# Exploring a nanobody's interface with NifX

The target is nitrogen fixation protein NifX from Paenibacillus.

Target sequence: MKIAFTSDDGLTVNAHFGQSLQFAIYKMTRSGAVELLEIRRIPTDSGQDEHGKIAARIAAVEDCALVFLMQIGASAAARVTRKKIMPVKVPGGSSIEGQLRRLQEMLRGTPPLWLAKIFNEEEALEEGEKQNGRAGR

Starting nanobody, numbered sequentially along the chain: QLQLVESGGGLVQAGGSMRLSCAASGFISSQQFGWHRQAPGKQRELVAKIVLSLASYDDSVKGRFTISRDNTKNTVYLQMNSLKVEDTAVYYCAARVWVDSSREYYWGQGTQVTVSS

Here is the predicted structure of the unmutated complex.
Amino acid sequence: MKIAFTSDDGLTVNAHFGQSLQFAIYKMTRSGAVELLEIRRIPTDSGQDEHGKIAARIAAVEDCALVFLMQIGASAAARVTRKKIMPVKVPGGSSIEGQLRRLQEMLRGTPPLWLAKIFNEEEALEEGEKQNGRAGR
Amino acid sequence: QLQLVESGGGLVQAGGSMRLSCAASGFISSQQFGWHRQAPGKQRELVAKIVLSLASYDDSVKGRFTISRDNTKNTVYLQMNSLKVEDTAVYYCAARVWVDSSREYYWGQGTQVTVSS
């Protein structure tokens, strides 16, 4: 699964979702393996109002299952949830490492149903892509 | 521009221990580091990886090797214990760094590790 962290320093969750300069994008496998995939920077001058600024950030995390953030407005939260992205609010300065360790611990035990569902849906999609590729698409 | 310099390699007896160091010329605490090795006639392979402080290992070294980092010294370490002859290789430090939305890889020059029976 892909996980976005609203992080201007790449170490802590330290920004409002609507005000972030970038997102750190991690991948976590069902086994708990972690990889930093990319840093997605938000353009400093979008020429947009508040609605357009939120839309740019939603687009930057649209392929993620989770987005960790310090704060998010109710309208933005509704929009990301509609796209099946879970906003996870954490205290400002919470470490990215700490959040990744918490997710790894959930996967070692019996994962919550919401977490298990994310991986089950991803595996079903990957199997569908393999069937299409084998069919010579 | 990041530079990586490995040190600590050499000759060691089987069953012995050795610590490799990788000094980085710039502090990049959010970056991913790895140790790779290349034995004669083989492809370069990932041995250990550290993402923040989260370590992972190839199965061939799990329980024997430990990767760590010291951000105050901009240094990544590989502690190698219970060394085997098959661990003989050139060991490379690598960093995966983000520059202006581009992903870049930096490699050290390598350090020879020779394990004698």

All structures and outcomes here are computed predictions, with no experimental measurements behind them.

## 1. L54A and D100L

Problem: The nanobody's L54, in CDR2, rests against target V34, E97, L100 and R101, while its D100, in CDR3, grazes target R41. What do L54A and D100L do together?

Solution: The design ranks worse and has no reliable pose, so the start remains the current lead. Alanine probably gives up useful packing, though either change could be responsible.

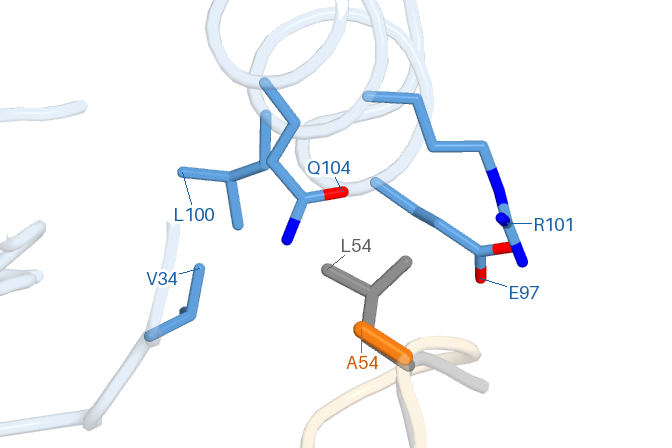
L54A overlaid on the earlier pose, with the old side chain gray, the new one orange, and target V34, E97, L100 and R101 blue. The close-ups each come from a single predicted structure, whose polar contacts are dashed; some don't hold up in repeat predictions, and the text doesn't count them.

## 2. L52F

Problem: In CDR2, L52 touches I96 and E97 on a target helix. How does L52F fare?

Solution: Computed binding goes up, making this the current lead. F52 keeps those partners and adds target Y26 and L100, suggesting that the ring fills a hydrophobic patch more fully. Nearby, binder S53 gains a hydrogen bond to target R101, and binder L54 trades target E97 for Q104.

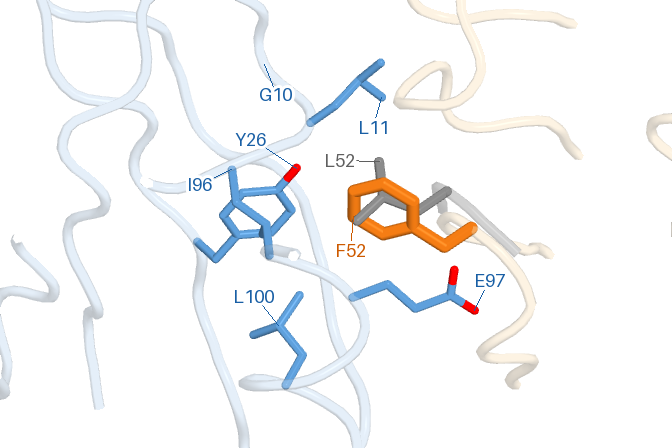
L52F beside target Y26, I96, E97 and L100.

## 3. S101V

Problem: Binder S101 only brushes target R41. Does S101V make a difference?

Solution: The ranking holds steady, and the change is set aside. Valine does pack against R41, apparently for little benefit.

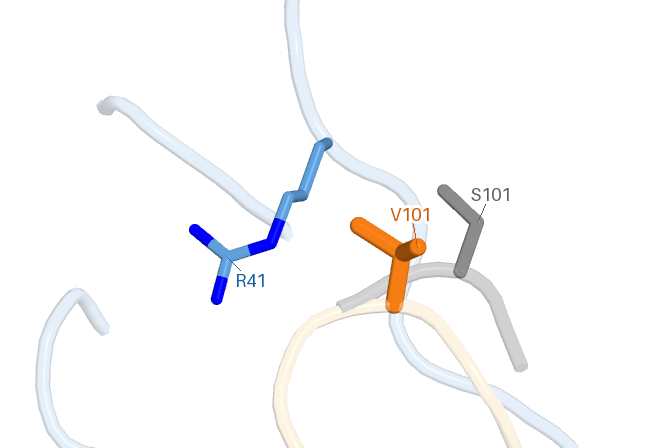
S101V beside target R41.

## 4. V51H and F52R

Problem: Binder V51 contacts target Y26 and V34, while F52 meets target Y26, I96, E97 and L100. What follows from V51H with F52R?

Solution: This design ranks far worse than the current lead and cannot be placed with confidence. Polar and charged side chains probably suit this largely hydrophobic surface poorly, though their effects are not separated.

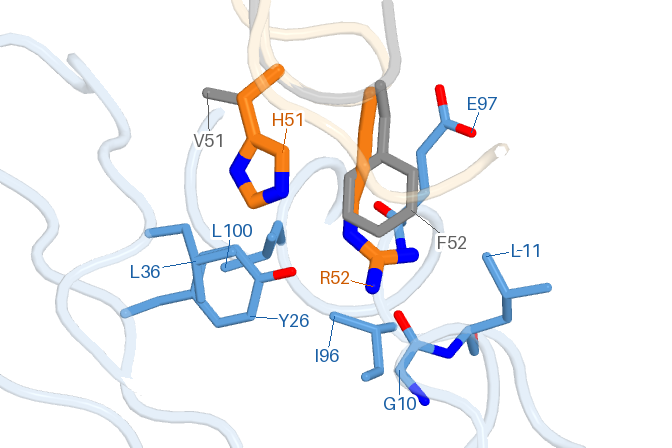
V51H and F52R overlaid on the earlier pose, near target Y26, I96, E97 and L100.

## 5. L54Q

Problem: Binder L54 now lies against L100, R101 and Q104 on the target helix. What happens with L54Q?

Solution: Computed binding drops sharply, and no dependable pose emerges. Glutamine is similar in size to leucine but polar, so this position likely needs hydrophobic bulk, consistent with the earlier alanine design.

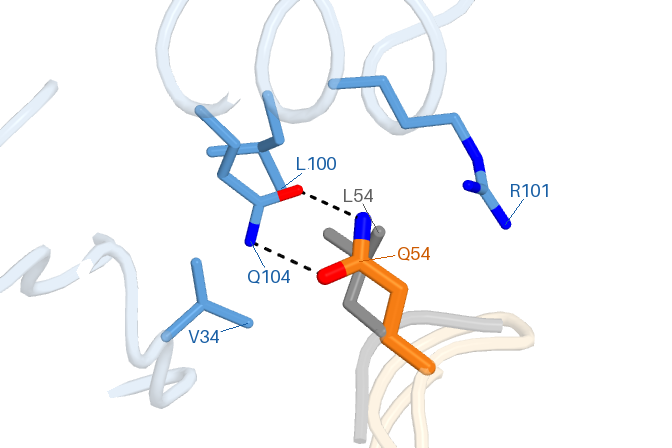
L54Q near target V34, L100, R101 and Q104.

## 6. F33Y, F52G, W98F and D100G

Problem: On the binder, F33 has no stable target contact, F52 covers target Y26 and the helix, W98 lies along target strand residues L36 to I39, and D100 skims target R41. How do F33Y, F52G, W98F and D100G combine?

Solution: The design is predicted to bind far worse, and its placement is uncertain. Losing the F52 ring is a plausible cause, but this combination cannot establish that.

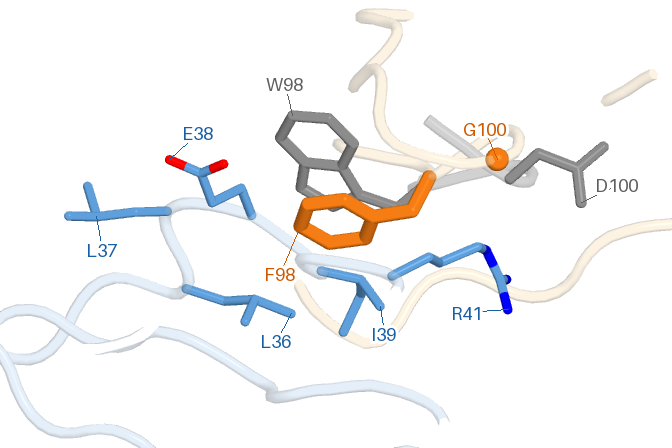
W98F and D100G near target L36 to I39 and R41.

## 7. S30F

Problem: In CDR1, S30 makes glancing contact with target G10, L11 and L36. What does S30F do?

Solution: It ranks about the same, so serine stays. The ring settles against target G10 and L11, and binder R96 gains a hydrogen bond to the target's L37 backbone. These contacts do not explain the flat result.

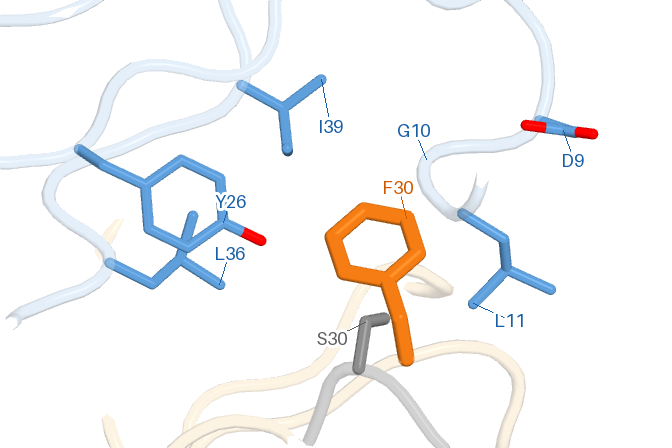
S30F near target G10, L11 and L36.

## 8. W98F and V99E

Problem: Binder W98 runs along target L36 to I39, while its neighbor V99 has no consistent partner. Where do W98F and V99E take the design?

Solution: It ranks better and becomes the current lead. F98 sits against target G10 and I39, E99 grazes target R41, and binder R96 gains a hydrogen bond to the target's L37 backbone. Glutamate may offer some attraction to the positive R41, but this pair alone cannot assign credit.

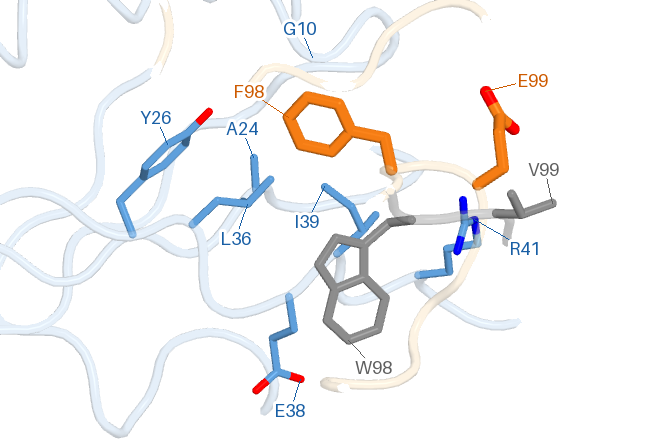
W98F and V99E near target G10, I39 and R41.

## 9. F98Y

Problem: Binder F98 contacts target G10 and I39. What comes of adding a hydroxyl with F98Y?

Solution: Computed binding is essentially unchanged, and F98 stays. Tyrosine preserves the packing and hydrogen-bonds to target Q22 and the G10 backbone. Those bonds may only repay the cost of displacing water.

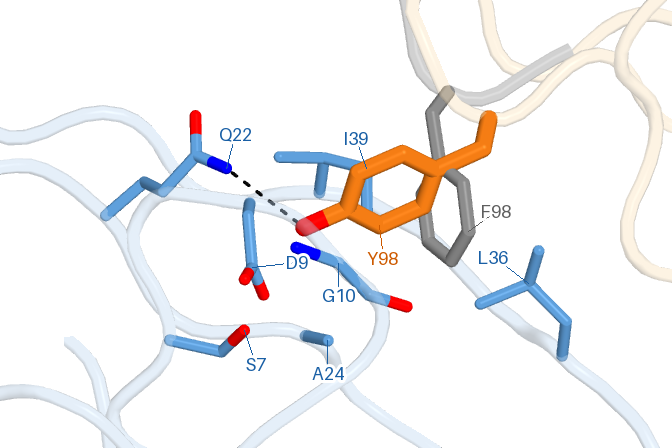
F98Y beside target G10, Q22 and I39.

## 10. D100G

Problem: Binder D100 has only slight contact with target R41. How does D100G compare?

Solution: It ranks level with the current lead and is not kept. The glycine backbone hydrogen-bonds to R41, and binder K49 gains a salt bridge to target E35. The aspartate side chain appears dispensable.

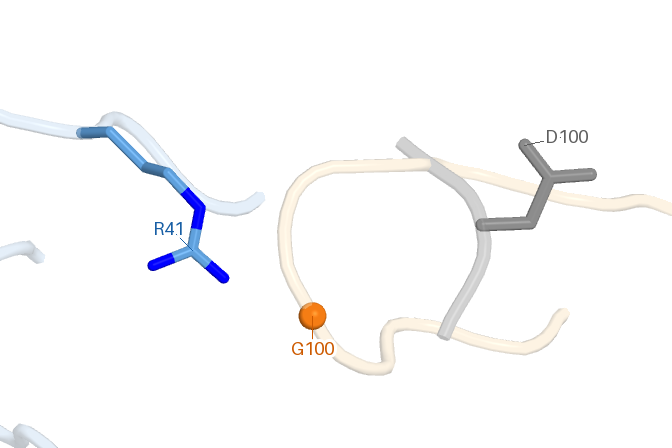
D100G beside target R41, with the old binder overlaid on the new pose.

## 11. F52H, S53D, F98Y and E99Y

Problem: Binder F52 meets target Y26 and the helix, and S53 hydrogen-bonds to target E97 and R101. In CDR3, F98 touches target G10 and I39, and E99 brushes target R41. What results from F52H, S53D, F98Y and E99Y?

Solution: The ranking falls steeply, with no trustworthy pose. Histidine is more polar than phenylalanine, and aspartate could repel target E97, but no single cause is isolated.

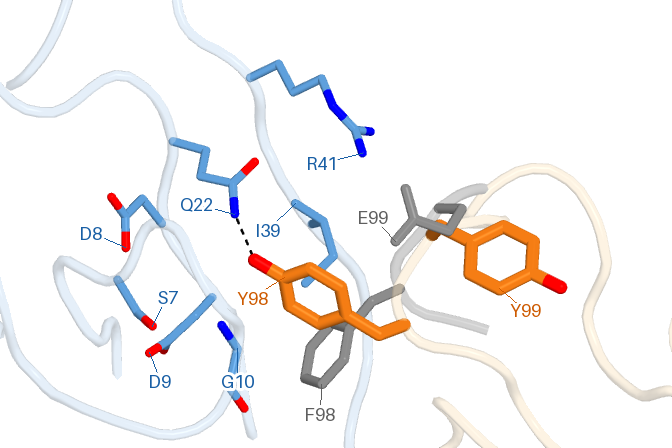
F98Y and E99Y near target G10, Q22, I39 and R41.

## 12. F52N and F98V

Problem: Binder F52 leans on target Y26 and the helix, and F98 on target G10 and I39. What about F52N with F98V?

Solution: Predicted binding is far worse, and the pose is unresolved. Removing both rings probably costs too much packing, though each one's share is unknown.

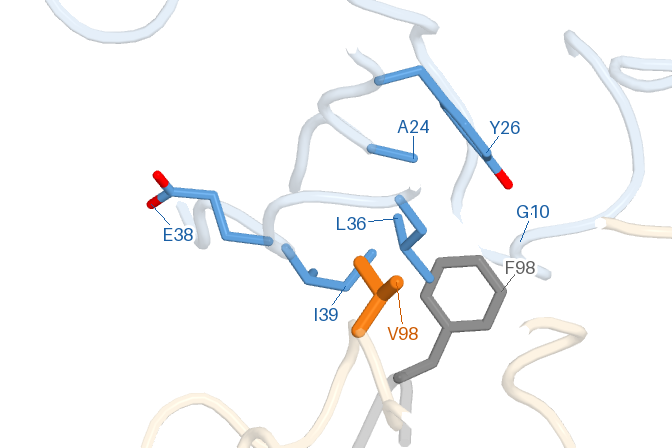
F98V overlaid on the earlier pose, near target G10, L36 and I39.

## 13. F98W

Problem: Binder F98 rests on target G10 and I39. With E99 in place, how does returning to tryptophan through F98W rank?

Solution: About the same, so the current lead stands. W98 contacts target D9, G10, Q22 and I39. This position seems to accept different aromatic rings, which points toward V99E as the source of the gain in design 8.

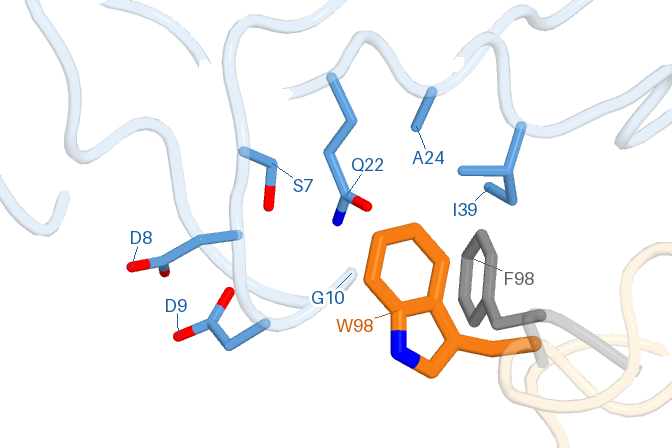
F98W beside target D9, G10, Q22 and I39.

## 14. F52V

Problem: Binder F52 sits among target Y26, I96, E97 and L100. What is the effect of F52V?

Solution: The design ranks far worse and lacks a reliable pose. Valine is hydrophobic but shorter than leucine or phenylalanine, so reach probably matters as well as chemistry.

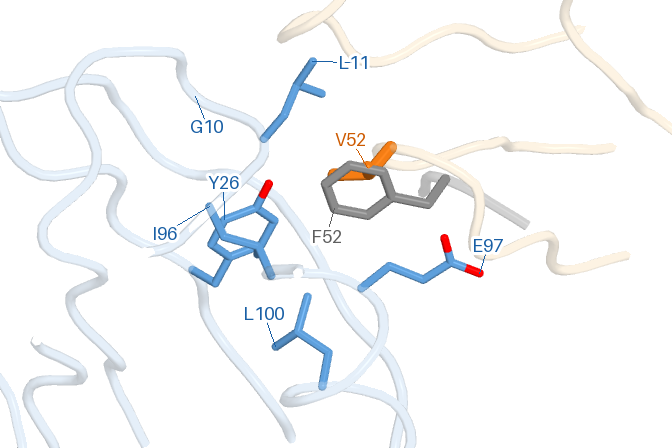
F52V near target Y26, I96, E97 and L100.

## 15. F98W, D100G, S101V and R103S

Problem: In CDR3, F98 touches target G10 and I39, D100 grazes target R41, S101 skims target E38, I39 and R41, and R103 forms a salt bridge with target E38. How do F98W, D100G, S101V and R103S fare together?

Solution: Computed binding goes up, and all four enter the current lead. W98 lies along target L36 to I39, G100 brushes I39, and V101 packs against I39 and R41. S103 has no stable target contact, and binder V51 loses target Y26.

The first three changes were each neutral alone, and R103S is untested by itself, so none can claim the gain. Together they may let the loop fit the strand better.

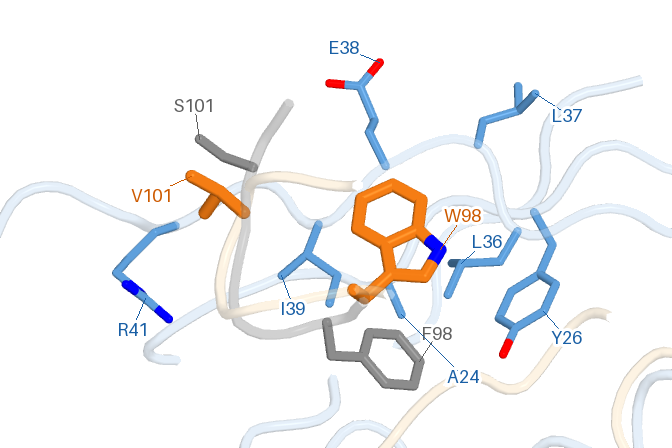
F98W and S101V near target L36 to I39 and R41.

## 16. F52N and W98G

Problem: Binder F52 contacts target Y26 and the helix, while W98 follows target L36 to I39. What do F52N and W98G produce?

Solution: This pair ranks far worse, with no clear placement. The likely reason is that both binding loops lose a large packing surface at once.

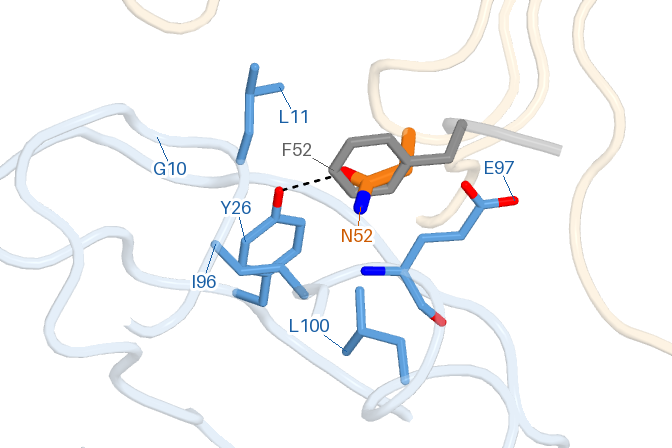
F52N near target Y26, I96, E97 and L100.

## 17. F52G

Problem: Binder F52 touches target Y26, I96, E97 and L100. How does F52G perform alone?

Solution: Computed binding goes down steeply, leaving no convincing pose. Glycine has no side chain to fill the patch, a loss that could also account for design 6.

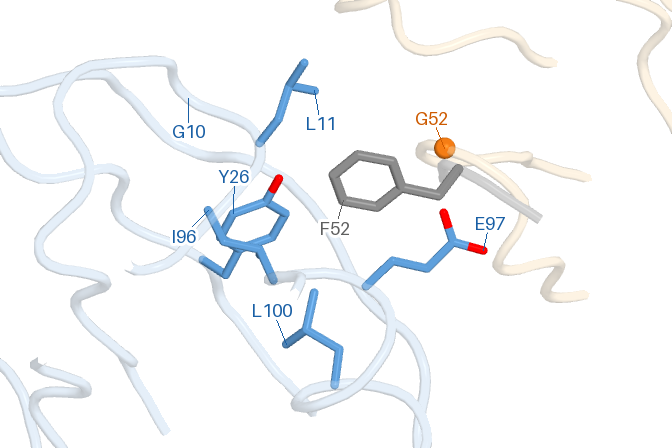
F52G near target Y26, I96, E97 and L100.

## What NifX wants from a binder

Design 15 is the best overall, carrying L52F, V99E, D100G, S101V and R103S. It ranks far better than the start, and its interface is predicted with moderate confidence.

Final sequence: QLQLVESGGGLVQAGGSMRLSCAASGFISSQQFGWHRQAPGKQRELVAKIVFSLASYDDSVKGRFTISRDNTKNTVYLQMNSLKVEDTAVYYCAARVWEGVSSEYYWGQGTQVTVSS

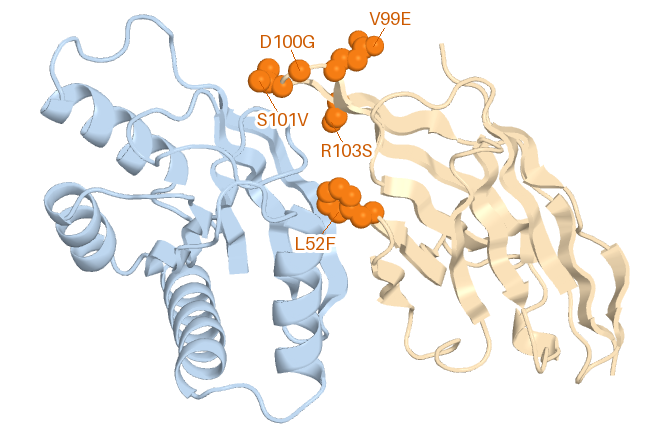
The final complex, with NifX pale blue, the nanobody pale orange, and side chains that differ from the start as orange spheres.

Against the target helix, the predictions favor substantial hydrophobic side chains: phenylalanine at binder position 52 and leucine at 54. Between them, S53 hydrogen-bonds to target E97 and R101.

Along the target strand, they favor an aromatic ring at binder position 98, where phenylalanine, tyrosine and tryptophan rank similarly. Binder Q32, K49 and R96 hydrogen-bond to the strand's backbone, and R96 pairs with target E35, though none of these is varied. Binder V51, S56 and V101 add packing.

The predictions argue against small residues at binder position 52 and glutamine at 54. Polar replacements at 52 also look unfavorable, although they appear only in combinations. Extra contacts at binder positions 30, 98 or 101 do not by themselves improve the ranking.